Binder design against a DUF2267 domain-containing protein

The surface this minibinder covers on its target, a DUF2267 domain-containing protein from Hyphomicrobiales, consists of a glycine-rich loop, the helix that follows it, and nearby residues from another helix and the end of the chain. All structures and binding outcomes here are computed predictions, with no measured affinities behind them.

Target sequence: MDELVTRLSTAAHIDAARATAAVKAILVFLDKEAPTDAVGDLMDALPGSRQALFDAKAENGEPEGFAGFGAMAAYHALTAVGLSGSEVQIVTKELLAHAREKAGEETVGRIVGSIPGLEAFI

Starting binder sequence: SYLLKKIIKKMSFEEKKRAIEKLYELAKESPEGKKAFSEMFIILVANPDDELIDYMLELFEELKKAQ

A model of the two together, with the target as the first chain:
Amino acid sequence: MDELVTRLSTAAHIDAARATAAVKAILVFLDKEAPTDAVGDLMDALPGSRQALFDAKAENGEPEGFAGFGAMAAYHALTAVGLSGSEVQIVTKELLAHAREKAGEETVGRIVGSIPGLEAFI
Amino acid sequence: SYLLKKIIKKMSFEEKKRAIEKLYELAKESPEGKKAFSEMFIILVANPDDELIDYMLELFEELKKAQ
Repeated sequence: MDELVTRLSTAAHIDAARATAAVKAILVFLDKEAPTDAVGDLMDALPGSRQALFDAKAENGEPEGFAGFGAMAAYHALTAVGLSGSEVQIVTKELLAHAREKAGEETVGRIVGSIPGLEAFI
Repeated sequence: SYLLKKIIKKMSFEEKKRAIEKLYELAKESPEGKKAFSEMFIILVANPDDELIDYMLELFEELKKAQ
């Protein structure tokens, strides 16, 4: 988590609090929308990510499953955190790149392939 | 789709806005409409027009309220 948060903060020129909130928002989104085993493999490769997901669910009570919109829902969640459109693009691309480095191309490919439109951010 | 992406890139701002409004109405009616609405959004993000992106995000909120 710390390594990822630092990477996103540096790449998007955002503070650590917003980078943390963005990671939490993406983890919540993936937990809802991606295959459970692929998300599990991703979180195994990202130290602290399961705690971050648990914390995010406890903080938000997450009522917003509106299926059928794919990556648009992720984009919207990131703007709700306070990110601009350009910051959303940078954060999503860098997070997926980091995930690819840590969890491997196959795991990330399964995630990206399962979510319509997410390929536009890689 | 590839062809849809090419067509949208050639559209004027006003043509895009009318298309968005039509897709919004379809998204209220069917899962196919939701898919088309979200695909339009992704295409617009790839060729950014901040006003239209913000407009689609506002309409997305309205779709959530109407569920």

The binder faces this surface mainly with its third and fourth helices. Every change is made in the binder, and each design is built from and compared with the reference, the best design so far.

Q: What happens on changing isoleucine 42 to tyrosine and phenylalanine 60 to tyrosine?

A: Predicted binding is weaker. In the third helix, Ile42 nestles against the target's Ala71, Gly117 and Phe121. Tyr42 hydrogen-bonds to the target backbone at Phe69, Ala71 and Pro116 but leaves Phe121. Tyr60, in the fourth helix, keeps the old ring's partners. The new bonds may not repay the lost nonpolar fit, though either change could be responsible.

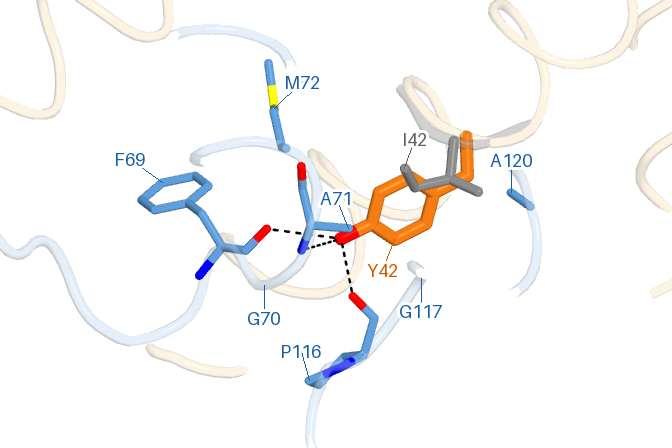
Isoleucine 42 to tyrosine near the target's Phe69, Ala71, Pro116 and Gly117, with the old side chain gray, the new one orange and target residues blue. Each close-up shows one of several predicted models, with close polar atoms joined by dashes; the text counts only contacts that most of the models share.

Q: How does the binder fare with leucine 57 to glutamine and glutamate 61 to threonine?

A: It comes out behind in the prediction. From the fourth helix, Leu57 lies against the target's Tyr75 and His76, and Glu61 hydrogen-bonds to His76. Gln57 still meets Tyr75 and bonds to His76 and Thr79, while Thr61 only grazes His76. Polar contacts may be a poor substitute for leucine against these rings.

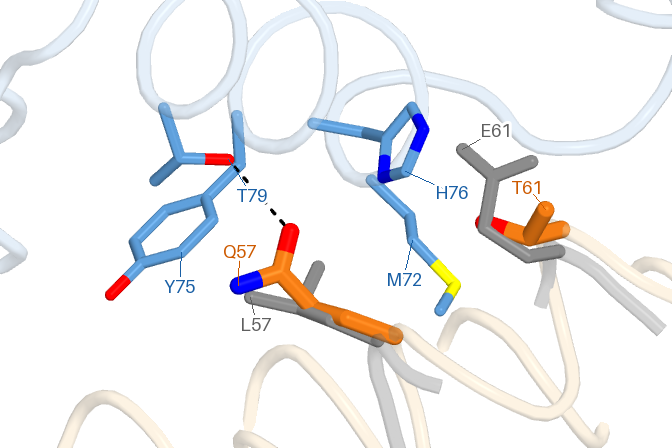
Leucine 57 to glutamine and glutamate 61 to threonine, with the target's Tyr75, His76 and Thr79.

Q: What follows from phenylalanine 41 to serine together with glutamine 67 to leucine?

A: Predicted affinity decreases sharply. Phe41, in the third helix, covers the target's Met72 and Tyr75, whereas little Ser41 hardly reaches Met72. At the binder's tip, Gln67 rests on the target's Phe66, which Leu67 only brushes. Removing a central aromatic ring is the likelier cause, although the changes are not separated.

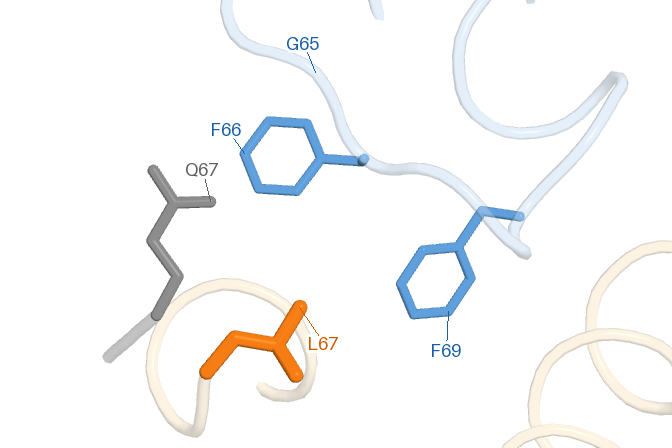
Glutamine 67 to leucine beside the target's Gly65, Phe66 and Phe69.

Q: What is the effect of valine 45 to alanine with glutamate 61 to leucine?

A: The pair is predicted to be highly damaging. Val45, in the third helix, touches the target's Tyr75, Gln89 and Phe121. Ala45 retains just Tyr75 and the backbone hydrogen bond to Gln89. Leu61 stays against the target's His76 but cannot hydrogen-bond with its side chain. Both losses may contribute.

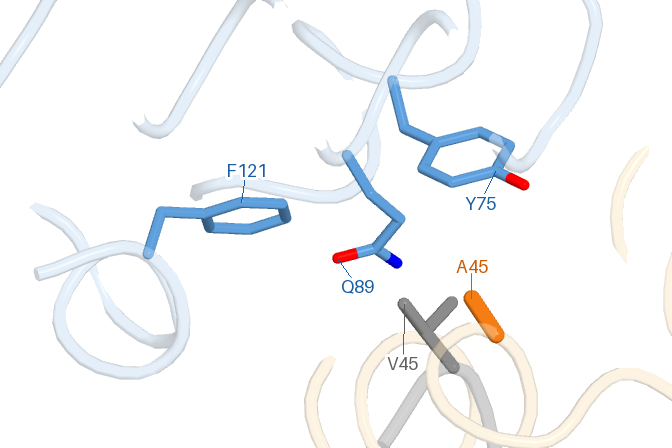
Valine 45 to alanine among the target's Tyr75, Gln89 and Phe121.

Q: How do leucine 57 to glycine and glutamate 61 to arginine perform?

A: They underperform badly in silico. Gly57 gives up the target's Tyr75 and scarcely meets His76, and Arg61 finds no lasting partner in place of glutamate's bond to His76. Glycine also tends to destabilize helices, which could compound the loss.

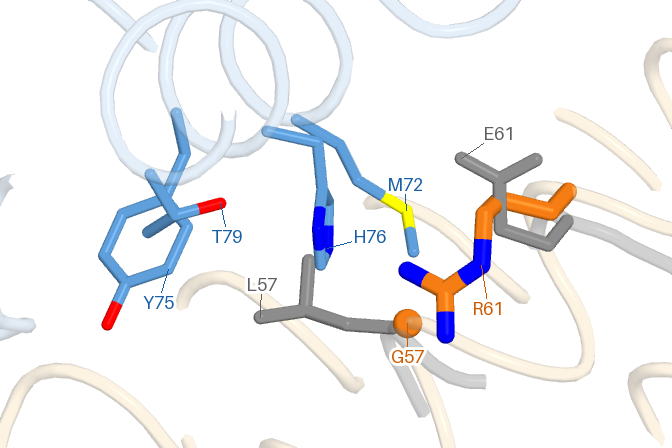
Leucine 57 to glycine and glutamate 61 to arginine, facing the target's Tyr75 and His76.

Q: What comes of valine 45 to threonine and aspartate 50 to glutamate?

A: Predicted binding is stronger, and this design becomes the reference, carrying both changes forward. Thr45 has valine's branched shape and keeps the target's Tyr75 and the backbone bond to Gln89, but no longer packs against Gln89 or Phe121. Position 50, in the fourth helix, has no stable target contact either way, and the salt bridge from binder Lys64 to target Glu64 disappears. The contacts do not explain the gain.

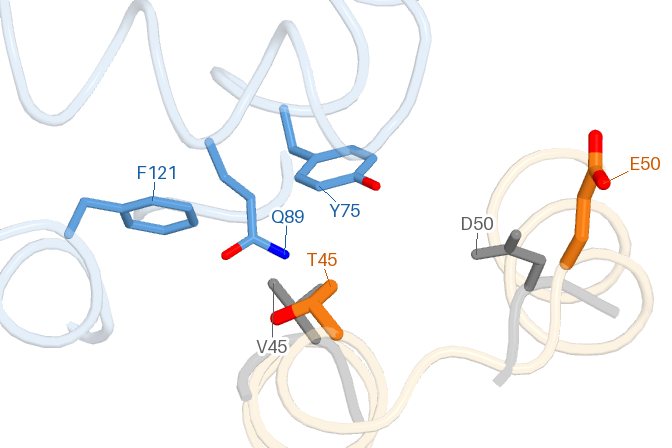
Valine 45 to threonine and aspartate 50 to glutamate, shown with the target's Tyr75, Gln89 and Phe121.

Q: What do lysine 34 to arginine and serine 38 to asparagine do?

A: The design falls far behind in the prediction. Both positions are in the third helix. Arg34 leans on the target's Phe69 as lysine does. Ser38 fits against the target's Phe69 and Met72; Asn38 keeps Phe69 and trades the Met72 packing for bonds to the backbone of Met72 and Pro116. The larger amide may suit this close approach poorly.

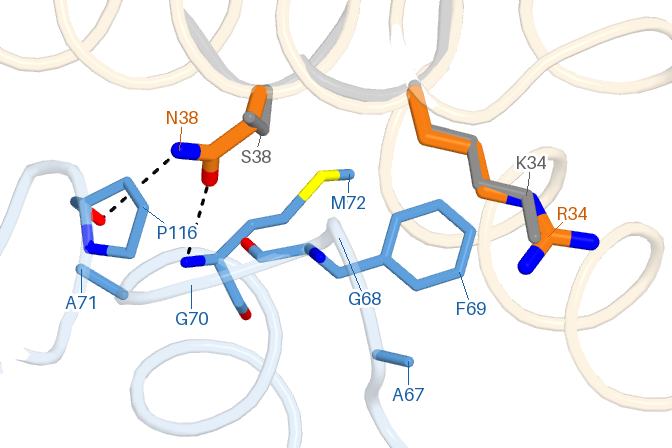
Lysine 34 to arginine and serine 38 to asparagine, near the target's Phe69, Met72 and Pro116.

Q: What about proline 31 to isoleucine combined with lysine 34 to arginine?

A: This design outperforms the reference in silico and replaces it, so both changes stay. Pro31, early in the third helix, has no steady partner, but Ile31 reaches the target's Ala67. Arg34 now hydrogen-bonds to the backbone of Ala67 and lies along Gly68 as well as Phe69, and binder Lys35 also settles against Gly68. A broader hold on the target's loop plausibly accounts for the gain, which belongs to the pair.

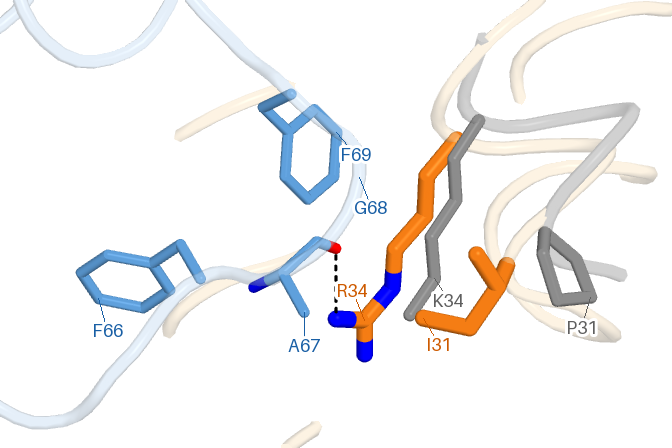
Proline 31 to isoleucine and lysine 34 to arginine along the target's Ala67, Gly68 and Phe69.

Q: How does the binder respond to lysine 35 to arginine and isoleucine 53 to valine?

A: Predicted binding is about the same, and the reference stays. Arg35, in the third helix, stops packing against the target's Gly68 but preserves the backbone-to-backbone hydrogen bond with it. In the fourth helix, Ile53 meets the target's Tyr75, which the shorter Val53 only skims. These side-chain contacts appear to be peripheral.

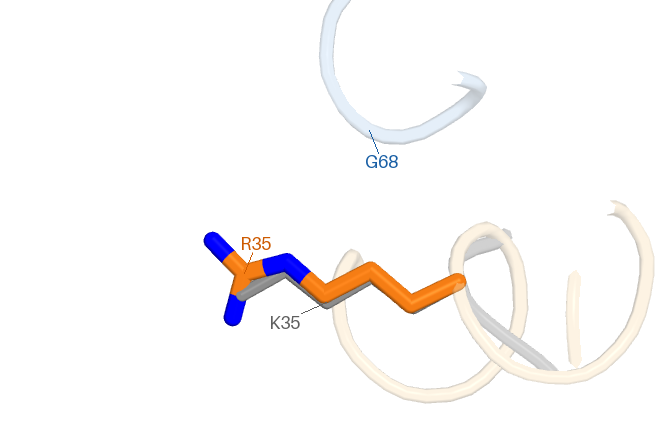
Lysine 35 to arginine next to the target's Gly68.

Q: What results from serine 38 to asparagine with isoleucine 53 to valine?

A: Predicted affinity decreases. In this reference, Ser38 hydrogen-bonds to the backbone of the target's Phe69. Asn38 bonds to the backbone of Met72 and Pro116 instead and adds contact with Gly70. Val53 again draws back from the target's Tyr75, but the previous design tolerates that, so suspicion falls on asparagine.

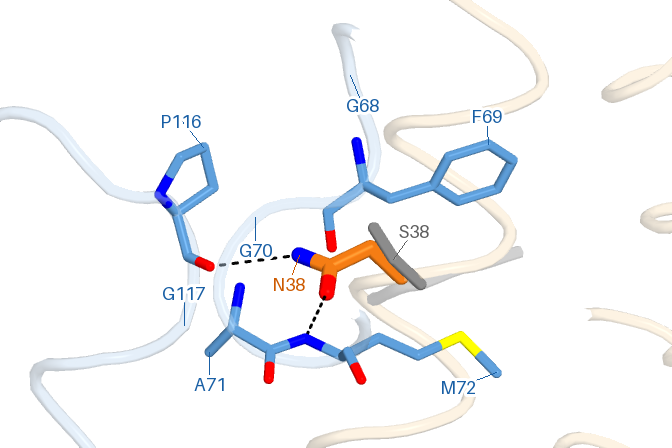
Serine 38 to asparagine among the target's Phe69, Gly70, Met72 and Pro116.

Q: Where do lysine 6 to glutamine and lysine 35 to arginine leave the design?

A: It comes out roughly level in the prediction. Position 6, in the first helix, makes no steady target contact with either residue. Arg35 reproduces lysine's packing and backbone bond with the target's Gly68, so the interface is essentially unaltered.

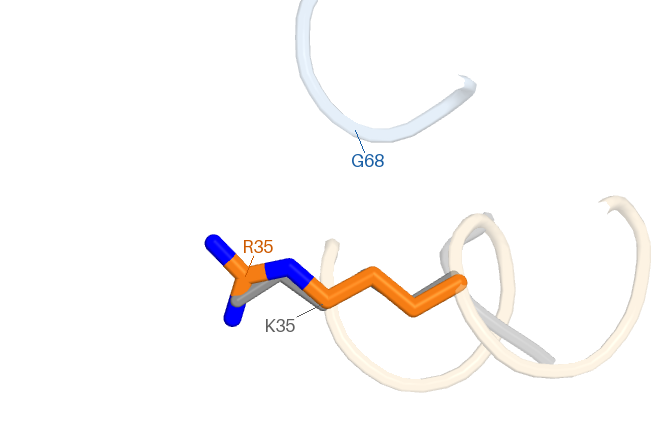
Lysine 35 to arginine, drawn with the target's Gly68.

Q: What happens when lysine 35 to arginine accompanies serine 38 to asparagine?

A: The design underperforms in silico. Arg35 maintains the contacts with the target's Gly68, while Asn38 exchanges serine's bond to Phe69 for bonds to the target backbone at Ala71, Met72 and Pro116. Since Arg35 is tolerated in other pairings, asparagine is the probable cause. Extra hydrogen bonds need not help, as burying an amide also costs it bonds to water.

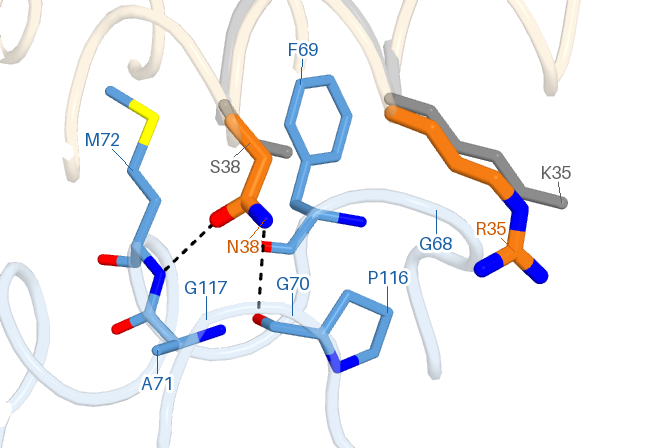
Lysine 35 to arginine and serine 38 to asparagine, beside the target's Gly68, Phe69, Met72 and Pro116.

Q: How does isoleucine 42 to leucine fare alongside glutamate 61 to threonine?

A: Predicted binding weakens. Leu42 is as large as isoleucine but branches differently, and it keeps the target's Gly117 while losing Ala71 and Phe121. Thr61 hydrogen-bonds to the target's His76 without glutamate's packing, and the backbone bond from binder Thr45 to target Gln89 is lost. Shape may matter at position 42, though Thr61 could share the blame.

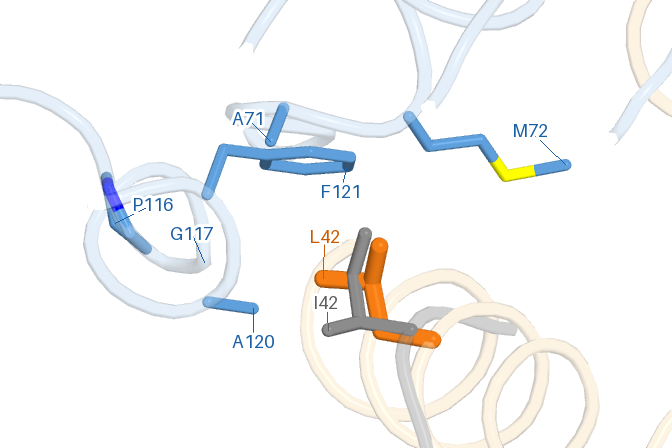
Isoleucine 42 to leucine near the target's Ala71, Gly117 and Phe121.

Q: What is the outcome of lysine 35 to arginine plus glutamate 51 to aspartate?

A: The pair is predicted to be tolerated, with no clear gain, and is not kept. Arg35 loses the packing against the target's Gly68 but holds the backbone bond, which needs no particular side chain. Position 51, in the fourth helix, remains acidic and without a stable target partner.

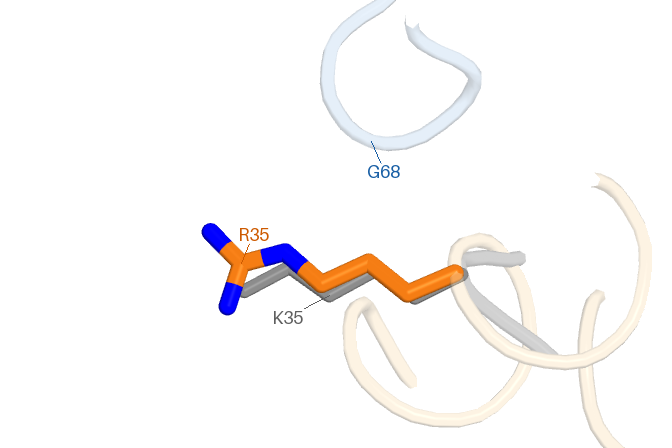
Lysine 35 to arginine opposite the target's Gly68.

Q: What follows from leucine 57 to alanine and glutamate 61 to aspartate?

A: Predicted binding is much weaker. Ala57 loses the target's Tyr75 and makes only glancing contact with His76. Asp61 retains the hydrogen bond to His76 but not the packing. Alanine favors helices and the acidic charge survives, so lost cover over the target's rings is a reasonable explanation.

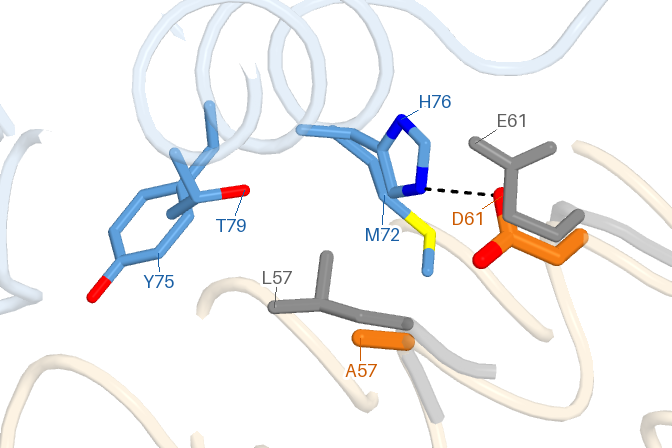
Leucine 57 to alanine and glutamate 61 to aspartate, with the target's Tyr75 and His76.

Q: How does the binder do with threonine 45 to asparagine and leucine 57 to threonine?

A: Predicted affinity drops steeply. Asn45 keeps threonine's contacts and adds a hydrogen bond to the target's Tyr75. Thr57, however, touches His76 without reaching Tyr75, and the binder's unchanged Glu61 lets go of His76. This fits a need for leucine's nonpolar reach, although Asn45 may also contribute.

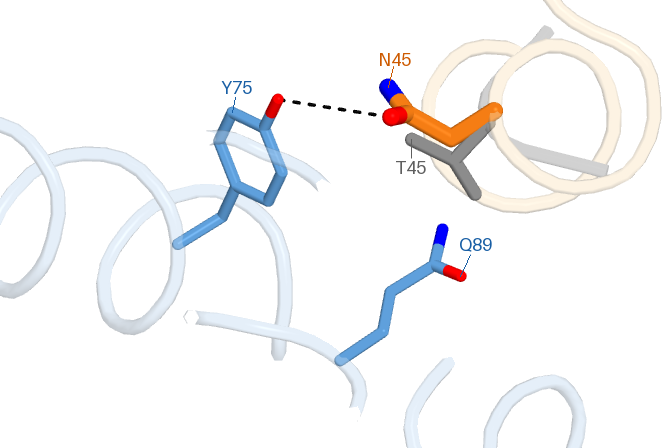
Threonine 45 to asparagine beside the target's Tyr75 and Gln89.

Q: What do phenylalanine 60 to isoleucine and leucine 63 to glutamine bring?

A: They are predicted to be severely damaging. In the reference's fourth helix, Phe60 spans the target's Phe69, Met72, Ala73 and His76, and Leu63 adjoins Phe69. The altered binder cannot be placed reliably, so its contacts are unknown. Losing a broad ring and making its neighbor polar may undo this hydrophobic cluster.

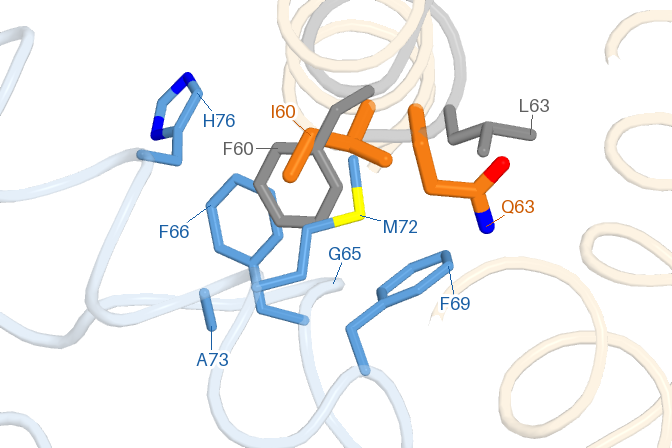
Phenylalanine 60 to isoleucine and leucine 63 to glutamine, near the target's Phe69, Met72, Ala73 and His76.

Q: What is the effect of serine 38 to tryptophan and threonine 45 to leucine?

A: The design lands far behind in the prediction, and its modelled position is too uncertain for contacts to be read. The reference's Ser38 sits close to the target's Phe69 and Met72, and its Thr45 next to Tyr75. Both replacements are bulkier, and tryptophan especially may hold the helix off the surface.

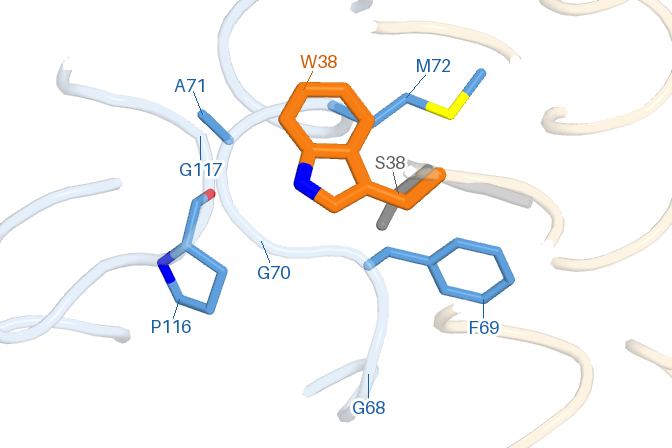
Serine 38 to tryptophan by the target's Phe69, Gly70 and Met72.

The best design overall carries proline 31 to isoleucine, lysine 34 to arginine, valine 45 to threonine and aspartate 50 to glutamate. It comes out ahead of the start in the prediction, with a confidently modelled interface.

Final binder sequence: SYLLKKIIKKMSFEEKKRAIEKLYELAKESIEGRKAFSEMFIILTANPDEELIDYMLELFEELKKAQ

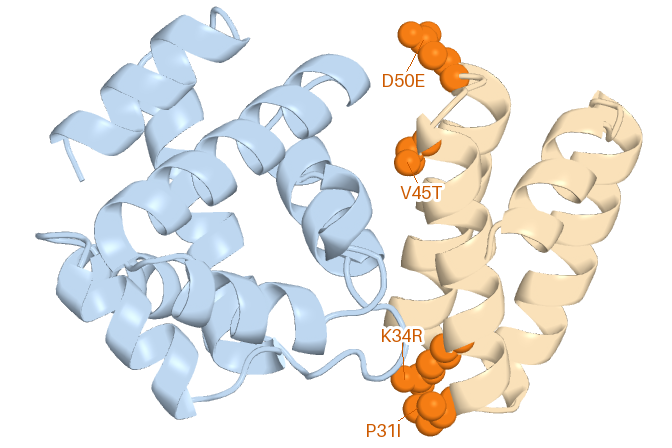
The whole final complex, with the target pale blue, the binder pale orange and side chains that differ from the start as orange spheres.

Because the changes come in pairs, preferences at single positions are inferences. The predictions favor nonpolar cover over the target's Phe69, Met72, Tyr75 and His76, supplied by aromatic rings at binder positions 37, 41 and 60 and leucines at 57 and 63, with Glu61 bonding to target His76. They favor isoleucine at binder position 42 against the target's Ala71, Gly117 and Phe121, and a compact, branched threonine at 45 beside its Tyr75 and Gln89. Along the target's loop from Ala67 to Phe69, they favor binder Ile31 and Arg34 together, with a small serine at 38. Conservative swaps at binder positions 6, 35, 51 and 53 appear tolerated. What the predictions disfavor is enlarging position 38, shrinking the hydrophobic side chains at 41, 57 and 60 or making them polar, and trading a close nonpolar fit for additional hydrogen bonds.